The starting design is an 89-residue minibinder that lays the strands of its sheet against a largely helical patch of an N-acetyltransferase from Gemella. The target sequence may represent one domain of that enzyme.

Target: MEFRLNSTGEKLYFGDNENIANIYLLFPKKSDKVQVITKIYVDEQYRGQGIAGKLMATVVEYANKNNIKLEATCPYAISWFEKNNKDK

Starting design: MEEYYMKINDDDAMVIIKDDDVQFVIVYLKSEEKYKKLKDYARKNFPKQKVYGRENYDGYNLVIIDTEGLSEEEIEEIVKKVEEFVKSQ

Predicted starting complex, target first:
């Protein structure tokens, strides 16, 4: 499963069209080097595949490569960071 | 991913997360005192569950209870006990 980044660098999604994606993660820019994970959506038909965790791993890899500090307001992302001992 | 929001009182709320690889009960508390008390209560009363804390998260203090492996009934019992405890503070 390959995720795409939208043109503004603030959304990871699956499929060809970000506007109708059934799997996505929103992480809008807070400042020049800080982005905030605000939402993770995985449609019910895709449950049981660990996709939310894959979205998190992807956004963390992207952020590391681009020297972006990630913060989170989304409850899933907060819990994921606590479980994986990643300080944000 | 399923997220269930539940208001506890004017200041405090709970979010229950159920997903394929993680299940959490996350308690949002404005009071630092309630945060410390709930964290201690949860660790004592749910000793098999990992309990995490995060302070100063957007005006809230969070107690995060990992409920992985628990049945829906077991999670409901945790939610009920947490709600009762927070309301009593």
């Amino acid at each position: 499963m390959e995720f795409r980044l939208n043109s503004t660098g603030e959304k990871l999604y699956f499929g060809d069209n970000e506007n109708i994606a059934n799997i996505y993660l929103l992480f809008p820019k807070k400042s020049d080097k800080v982005q905030v994970i605000t939402k993770i959506y995985v449609d019910e038909q895709y449950r049981g595949q660990g996709i939310a965790g894959k979205l998190m791993a992807t956004v963390v890899e992207y952020a590391n490569k681009n020297n972006i500090k990630l913060e989170a307001t989304c409850p899933y992302a907060i819990s994921w960071f606590e479980k994986n001992n990643k300080d944000k | 991913m399923e997220e269930y929001y539940m208001k506890i009182n004017d200041d405090d709320a709970m979010v229950i997360i159920k997903d394929d690889d993680v299940q959490f009960v996350i308690v949002y508390l404005k009071s630092e005192e309630k945060y410390k008390k709930l964290k201690d209560y949860a660790r004592k009363n749910f000793p098999k569950q990992k309990v995490y804390g995060r302070e100063n998260y957007d005006g809230y203090n969070l107690v995060i209870i990992d409920t992985e492996g628990l049945s829906e009934e077991e999670i409901e019992e945790i939610v009920k006990k947490v709600e009762e405890f927070v309301k009593s503070q």

Everything said here about structure and binding comes from computed predictions, not from measurements.

At the center of the interface, binder V15, I17, V22 and I26 cover target P75 and Y76, while binder F24, Y52, Y57, L62 and I64 lie along the helix bearing target I78, S79, E82 and K83. At one edge, binder M1 rests on target I40 and Y76, and binder E2 and D20 meet the target loop from R47 to G50. Binder D66 and E68 both pair with target K83. All edits are to the binder, and each variant is built on and compared with the incumbent, the best design so far.

The first variant is V15->T/D20->Q. V15, on the second strand, rests against target P75. D20, in a loop, touches target G48 and hydrogen-bonds to the backbone of Q49 and G50. The pair is predicted to weaken binding, and no reliable bound arrangement emerges. Threonine may be too polar beside the proline ring, or glutamine may suit the loop backbone less than a short, charged aspartate does.

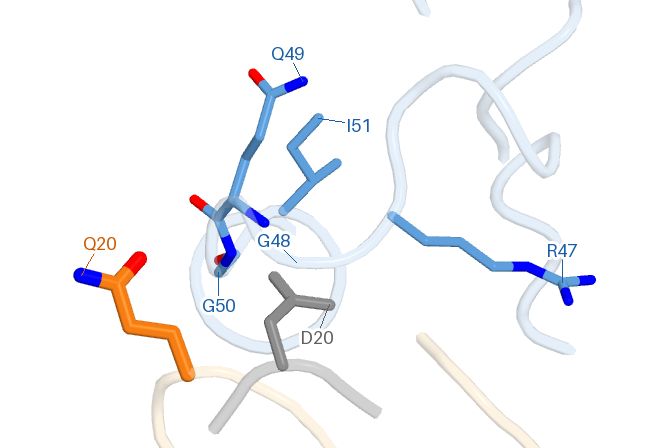
D20->Q beside target R47 to I51, with the old side chain in gray, the new one in orange and target residues in blue. The close-ups each come from a single predicted structure, whose polar contacts are dashed; the text counts only contacts that most of the models share.

R54->Q/Y57->W changes the fourth strand, where R54 grazes target I78 and E82, and Y57 lies against target A72, T73 and I78, hydrogen-bonding to the backbone of the first two. This variant is inferior by the score and cannot be placed on the target with confidence. Tryptophan's bulk or the loss of arginine's charge could be responsible.

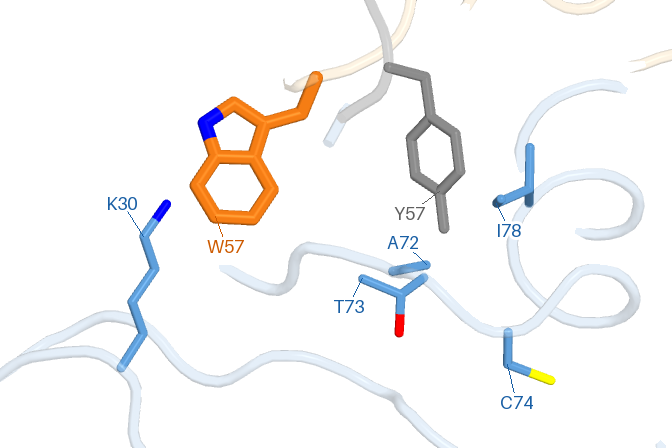
Y57->W near target A72, T73 and I78, with the variant laid onto the earlier design's pose.

R54->E, on its own, reverses the charge of the arginine that skims target I78 and E82. The edit is expected to hurt, and it leaves the binder's position uncertain. Repulsion between the new glutamate and target E82 is a plausible cause.

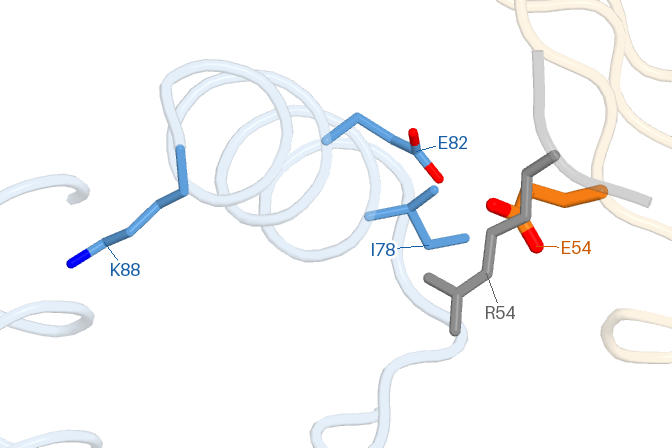
R54->E with target I78, E82 and K88.

D66->F puts an aromatic ring on the fifth strand in place of an aspartate that forms a salt bridge with target K83. The variant is predicted to bind more weakly, with no dependable model of the complex. Phenylalanine cannot keep the charge pair, which probably matters more here than added nonpolar surface.

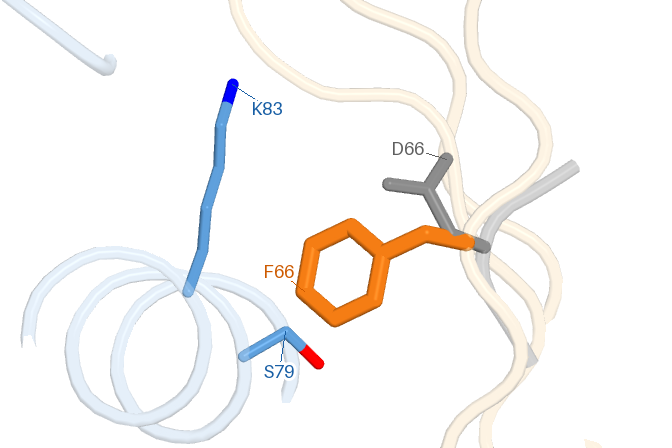
D66->F next to target S79 and K83.

V15->R/I17->L/V22->I alters the central cluster, where V15 touches target P75, V22 touches target Y76, and I17 touches both. Together the edits are predicted to weaken binding, and their contacts cannot be read reliably. A charged arginine against the proline is the natural suspect, although the two subtler changes of shape may contribute.

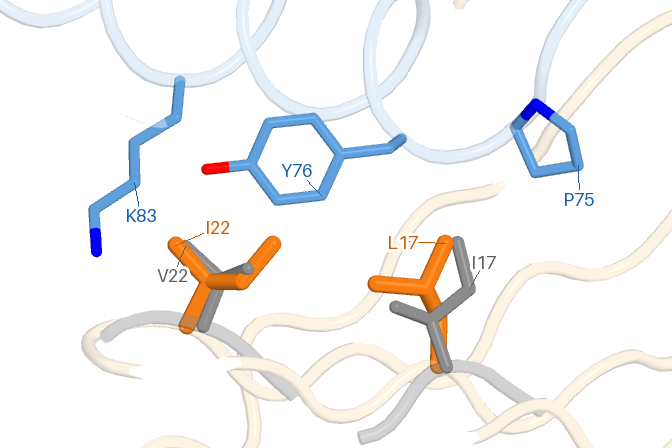
I17->L/V22->I with target P75, Y76 and K83.

In D19->I/D66->T, one aspartate only brushes target A52 and Y76, while the other pairs with target K83. The result is inferior by the score and has no well-defined placement. Both replacements of D66 so far remove its charge, suggesting that the salt bridge is useful, but D19->I may carry its own cost.

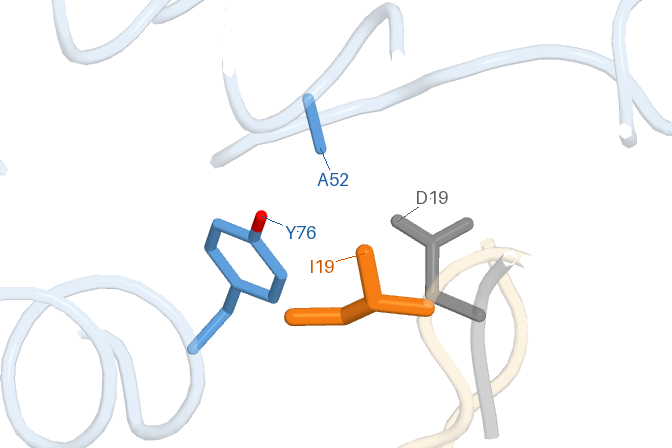
D19->I near target A52 and Y76, superimposed on the earlier design's pose.

V15->W/D19->V/D20->N replaces the valine on target P75, the aspartate at the fringe of target A52 and Y76, and the aspartate bonded to the backbone of target Q49 and G50. The combination is expected to hurt. No convincing complex forms in the model, perhaps because tryptophan crowds the proline or because two neighboring negative charges disappear.

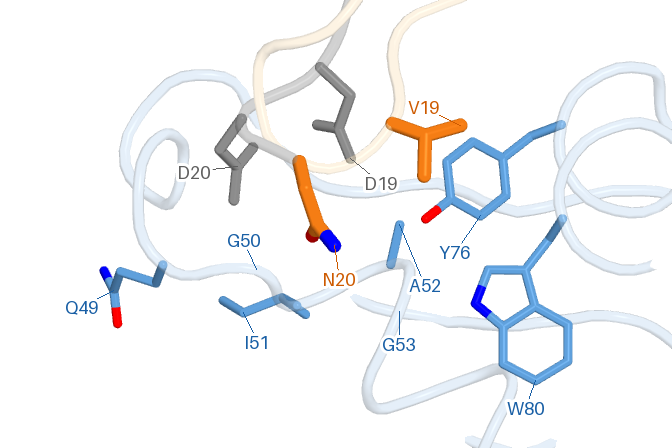
D19->V/D20->N near target Q49, G50, A52 and Y76, overlaid on the earlier design's pose.

D19->W/Y28->S changes two marginal contacts: D19 with target A52 and Y76, and Y28, on the third strand, with target T73, P75 and I78. The variant is predicted to bind more weakly, and its placement is unreliable. Such faint original contacts do not explain the loss.

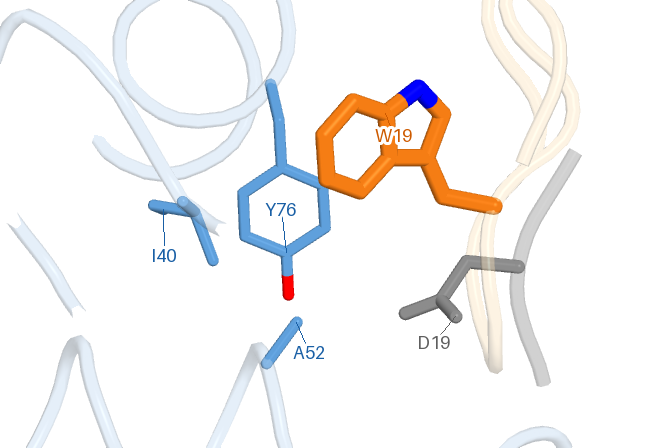
D19->W with target I40, A52 and Y76.

E2->V/E3->D/L62->F spans the first and fifth strands. E2 lies against target R47 and forms a salt bridge with it, E3 just reaches target C74, P75 and Y76, and L62 rests on target I78. The edits are predicted to weaken binding, again without a trustworthy bound structure. Losing the charge pair is one possible reason, alongside a shorter reach at position 3 and extra bulk at 62.

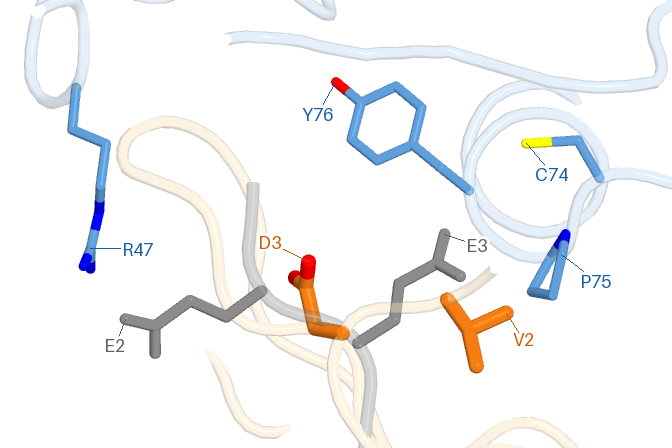
E2->V/E3->D with target R47, C74, P75 and Y76, laid onto the earlier design's pose.

Y57->R replaces the tyrosine that contacts target A72, T73 and I78 and bonds to the backbone of the first two. Predicted binding is about unchanged, so the starting design remains the incumbent. Arginine keeps only the hydrogen bond to target A72, which suggests that the tyrosine's other contacts are dispensable or somehow compensated.

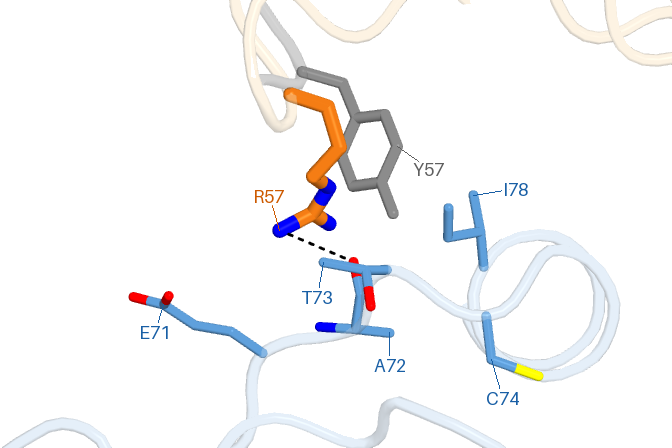
Y57->R beside target A72, T73 and I78.

A13->F/V22->L enlarges a second-strand alanine with no consistent target contact and the third-strand valine that touches target Y76. This variant is predicted to bind more tightly and becomes the incumbent. L22 keeps target Y76 and also reaches S79, W80 and K83, while binder E3 gains a hydrogen bond to the backbone of target Y76. F13 still makes no consistent contact. Leucine's longer reach along the helix is the likeliest explanation, but an indirect effect of F13 cannot be excluded.

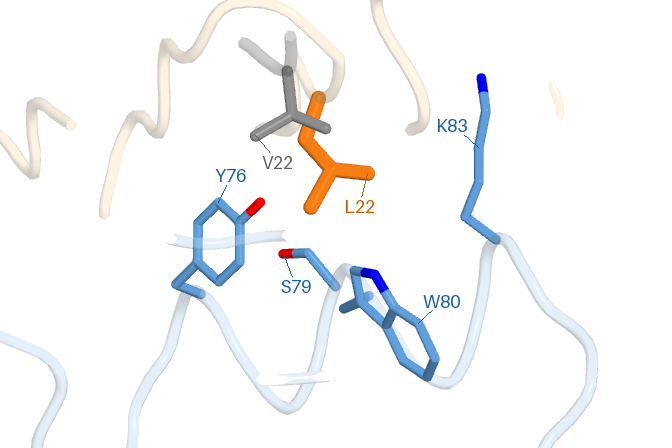
V22->L among target Y76, S79, W80 and K83.

On this new background, I17->F changes the isoleucine lying over target P75 and Y76. The edit is expected to hurt. Phenylalanine retains both partners, and binder M1 gains a backbone hydrogen bond to target R47. However, E2 stops packing against target R47, E3 loses its bond to target Y76, and L22 loses touch with target W80. The larger ring may shift how the whole sheet sits.

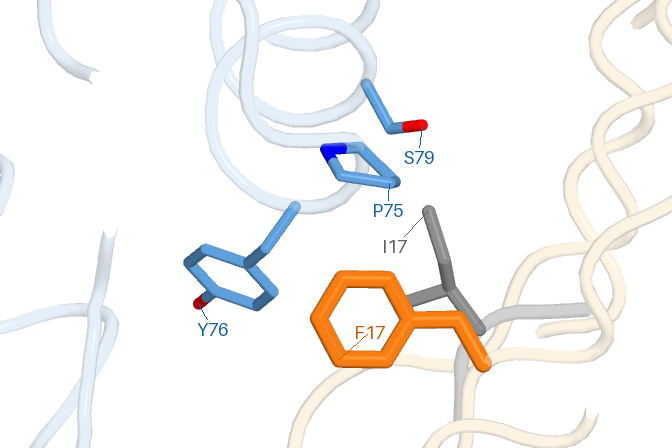
I17->F against target P75, Y76 and S79.

E3->A trims a glutamate that, in the incumbent, touches target P75 and hydrogen-bonds to the backbone of Y76. This variant is inferior by the score. Alanine makes no lasting contact, and binder M1 and E2 lose their packing against target I40 and R47, respectively. The glutamate seems to help seat the binder's N-terminus in this design.

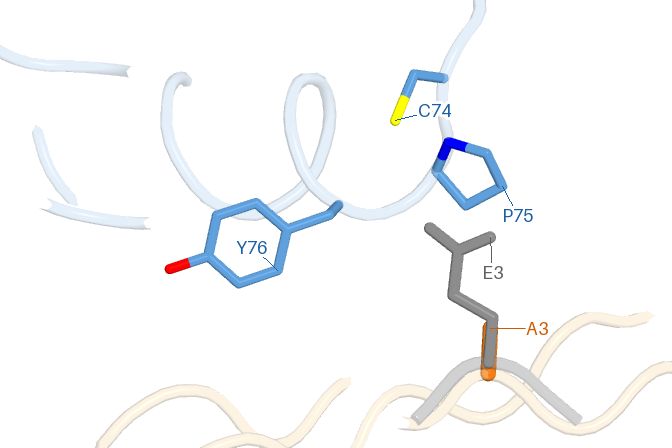
E3->A with target C74, P75 and Y76.

I17->F/Y52->H combines the phenylalanine edit over target P75 and Y76 with a change to the fourth-strand tyrosine resting on target E82. The pair is predicted to weaken binding greatly, and the binder can no longer be positioned with confidence. Since I17->F alone costs less, Y52->H probably adds to the damage, perhaps because its smaller ring covers less of the helix.

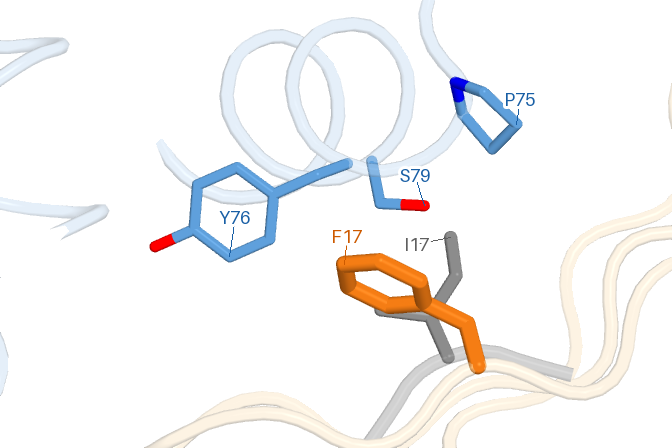
I17->F in the paired variant, with target P75, Y76 and S79.

E3->V/R54->M/E68->K changes three charged residues. In the incumbent, E3 engages target P75 and Y76, R54 forms a salt bridge with target E82, and the loop residue E68 forms one with target K83. The variant is predicted to bind far more weakly and yields no credible bound arrangement. None of the new side chains can reproduce those polar interactions, and K68 may repel target K83, though the individual costs are unknown.

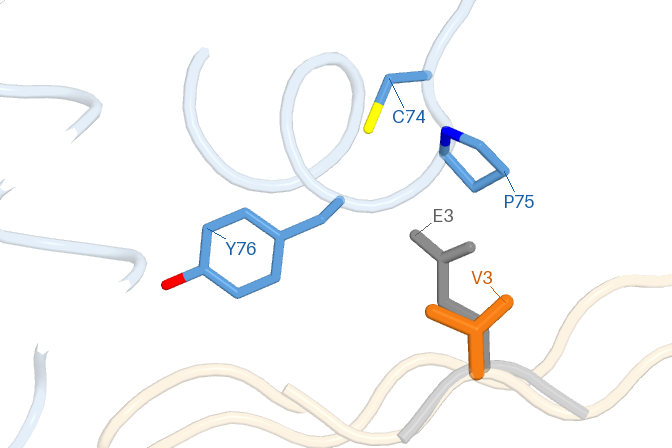
E3->V near target C74, P75 and Y76, superimposed on the earlier design's pose.

I64->L moves the branch point of a fifth-strand side chain that leans on target E82. The edit is predicted to strengthen binding and is carried forward with A13->F/V22->L. Leucine contacts target S79 instead. Because the two residues are alike in size and hydrophobicity, a closer fit of shape to the helix is the likely reason.

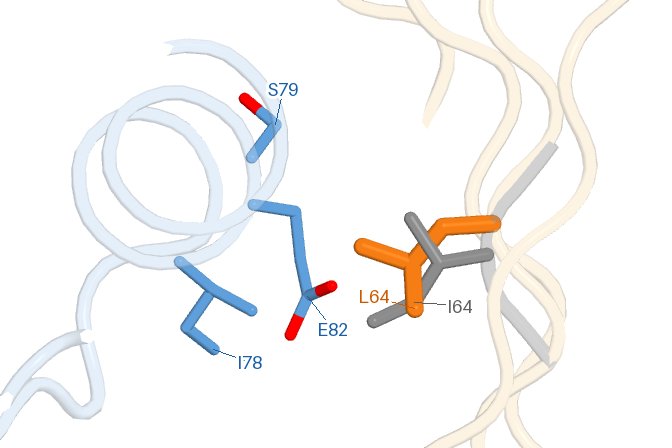
I64->L beside target I78, S79 and E82.

E2->W/F24->H/Y57->N replaces the glutamate paired with target R47, the third-strand ring on target S79 and K83, and the tyrosine that now touches target A72 and I78 and bonds to the A72 backbone. These edits are expected to hurt. W2 still lies against target R47 but has no salt bridge, H24 keeps the same neighbors, and N57 scarcely reaches its own. New contacts from binder R54 to target I78 and from binder L64 to target E82 apparently do not offset the lost charge pair, the more polar ring or the thinner packing.

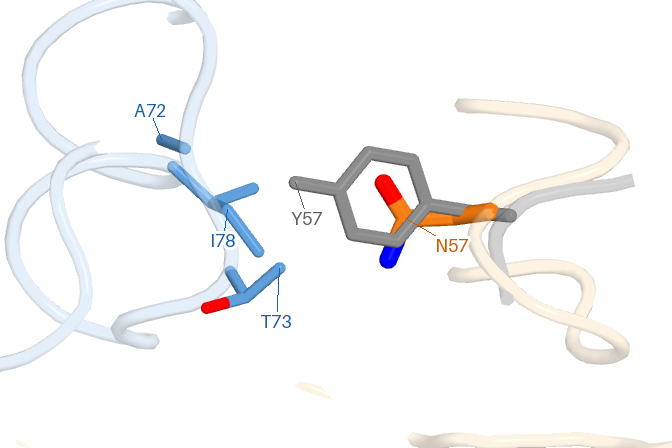
Y57->N with target A72, T73 and I78.

V15->I/I26->V/Y57->I exchanges the sizes of two residues on neighboring strands that both touch target P75, and replaces the tyrosine on target A72 and I78. The variant is superior by the score and becomes the incumbent. I15 and V26 both stay on the proline, while I57 gives up the backbone hydrogen bond and sits against target T73 and I78. Binder R54 and L64 also gain contact with target I78 as binder L62 loses it, and E3 lets go of target P75 and Y76. Better nonpolar packing around the proline and target I78 may outweigh the lost hydrogen bonds, but no single edit can be credited.

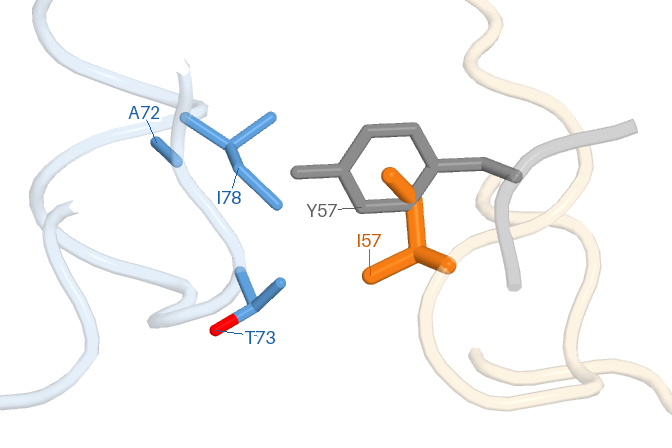
Y57->I with target A72, T73 and I78.

The best design overall carries A13->F/V15->I/V22->L/I26->V/Y57->I/I64->L. It is predicted to bind far more tightly than the starting design, and its interface is modelled with confidence.

Final design: MEEYYMKINDDDFMIIIKDDDLQFVVVYLKSEEKYKKLKDYARKNFPKQKVYGRENIDGYNLVLIDTEGLSEEEIEEIVKKVEEFVKSQ

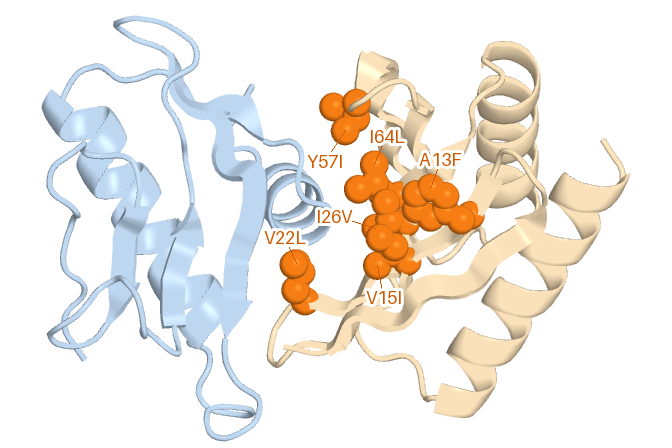
The whole final complex, with the target in pale blue, the binder in pale orange and the side chains that differ from the start as orange spheres.

Against this target, the predictions favor a closely fitted aliphatic center. Isoleucine or valine at binder positions 15, 17 and 26 covers target P75, with I17 also reaching Y76. Leucine at 22 spans target Y76, S79, W80 and K83, and leucine at 64, the one gain isolated by a single edit, meets target I78 and S79. Position 57 can do without tyrosine, and isoleucine there packs against target T73 and I78. Binder F24 and Y52 keep their aromatic rings along the helix, and binder M1 covers target I40, A52 and Y76.

Around that center, the predictions favor complementary charges: binder E2 for target R47, binder R54 for target E82, and binder D66 and E68 for target K83. They also favor keeping aspartate at 19 and 20, which in the final design hydrogen-bond to target Y76 and to the backbone of target Q49 and G50, although both were changed only alongside other edits. Glutamate is preferred to alanine at position 3, even though its contacts do not persist in the final design. The changes to avoid are removing or reversing those charges, putting phenylalanine at 17 and, on the less certain evidence of combined edits, placing polar or very bulky side chains against target P75.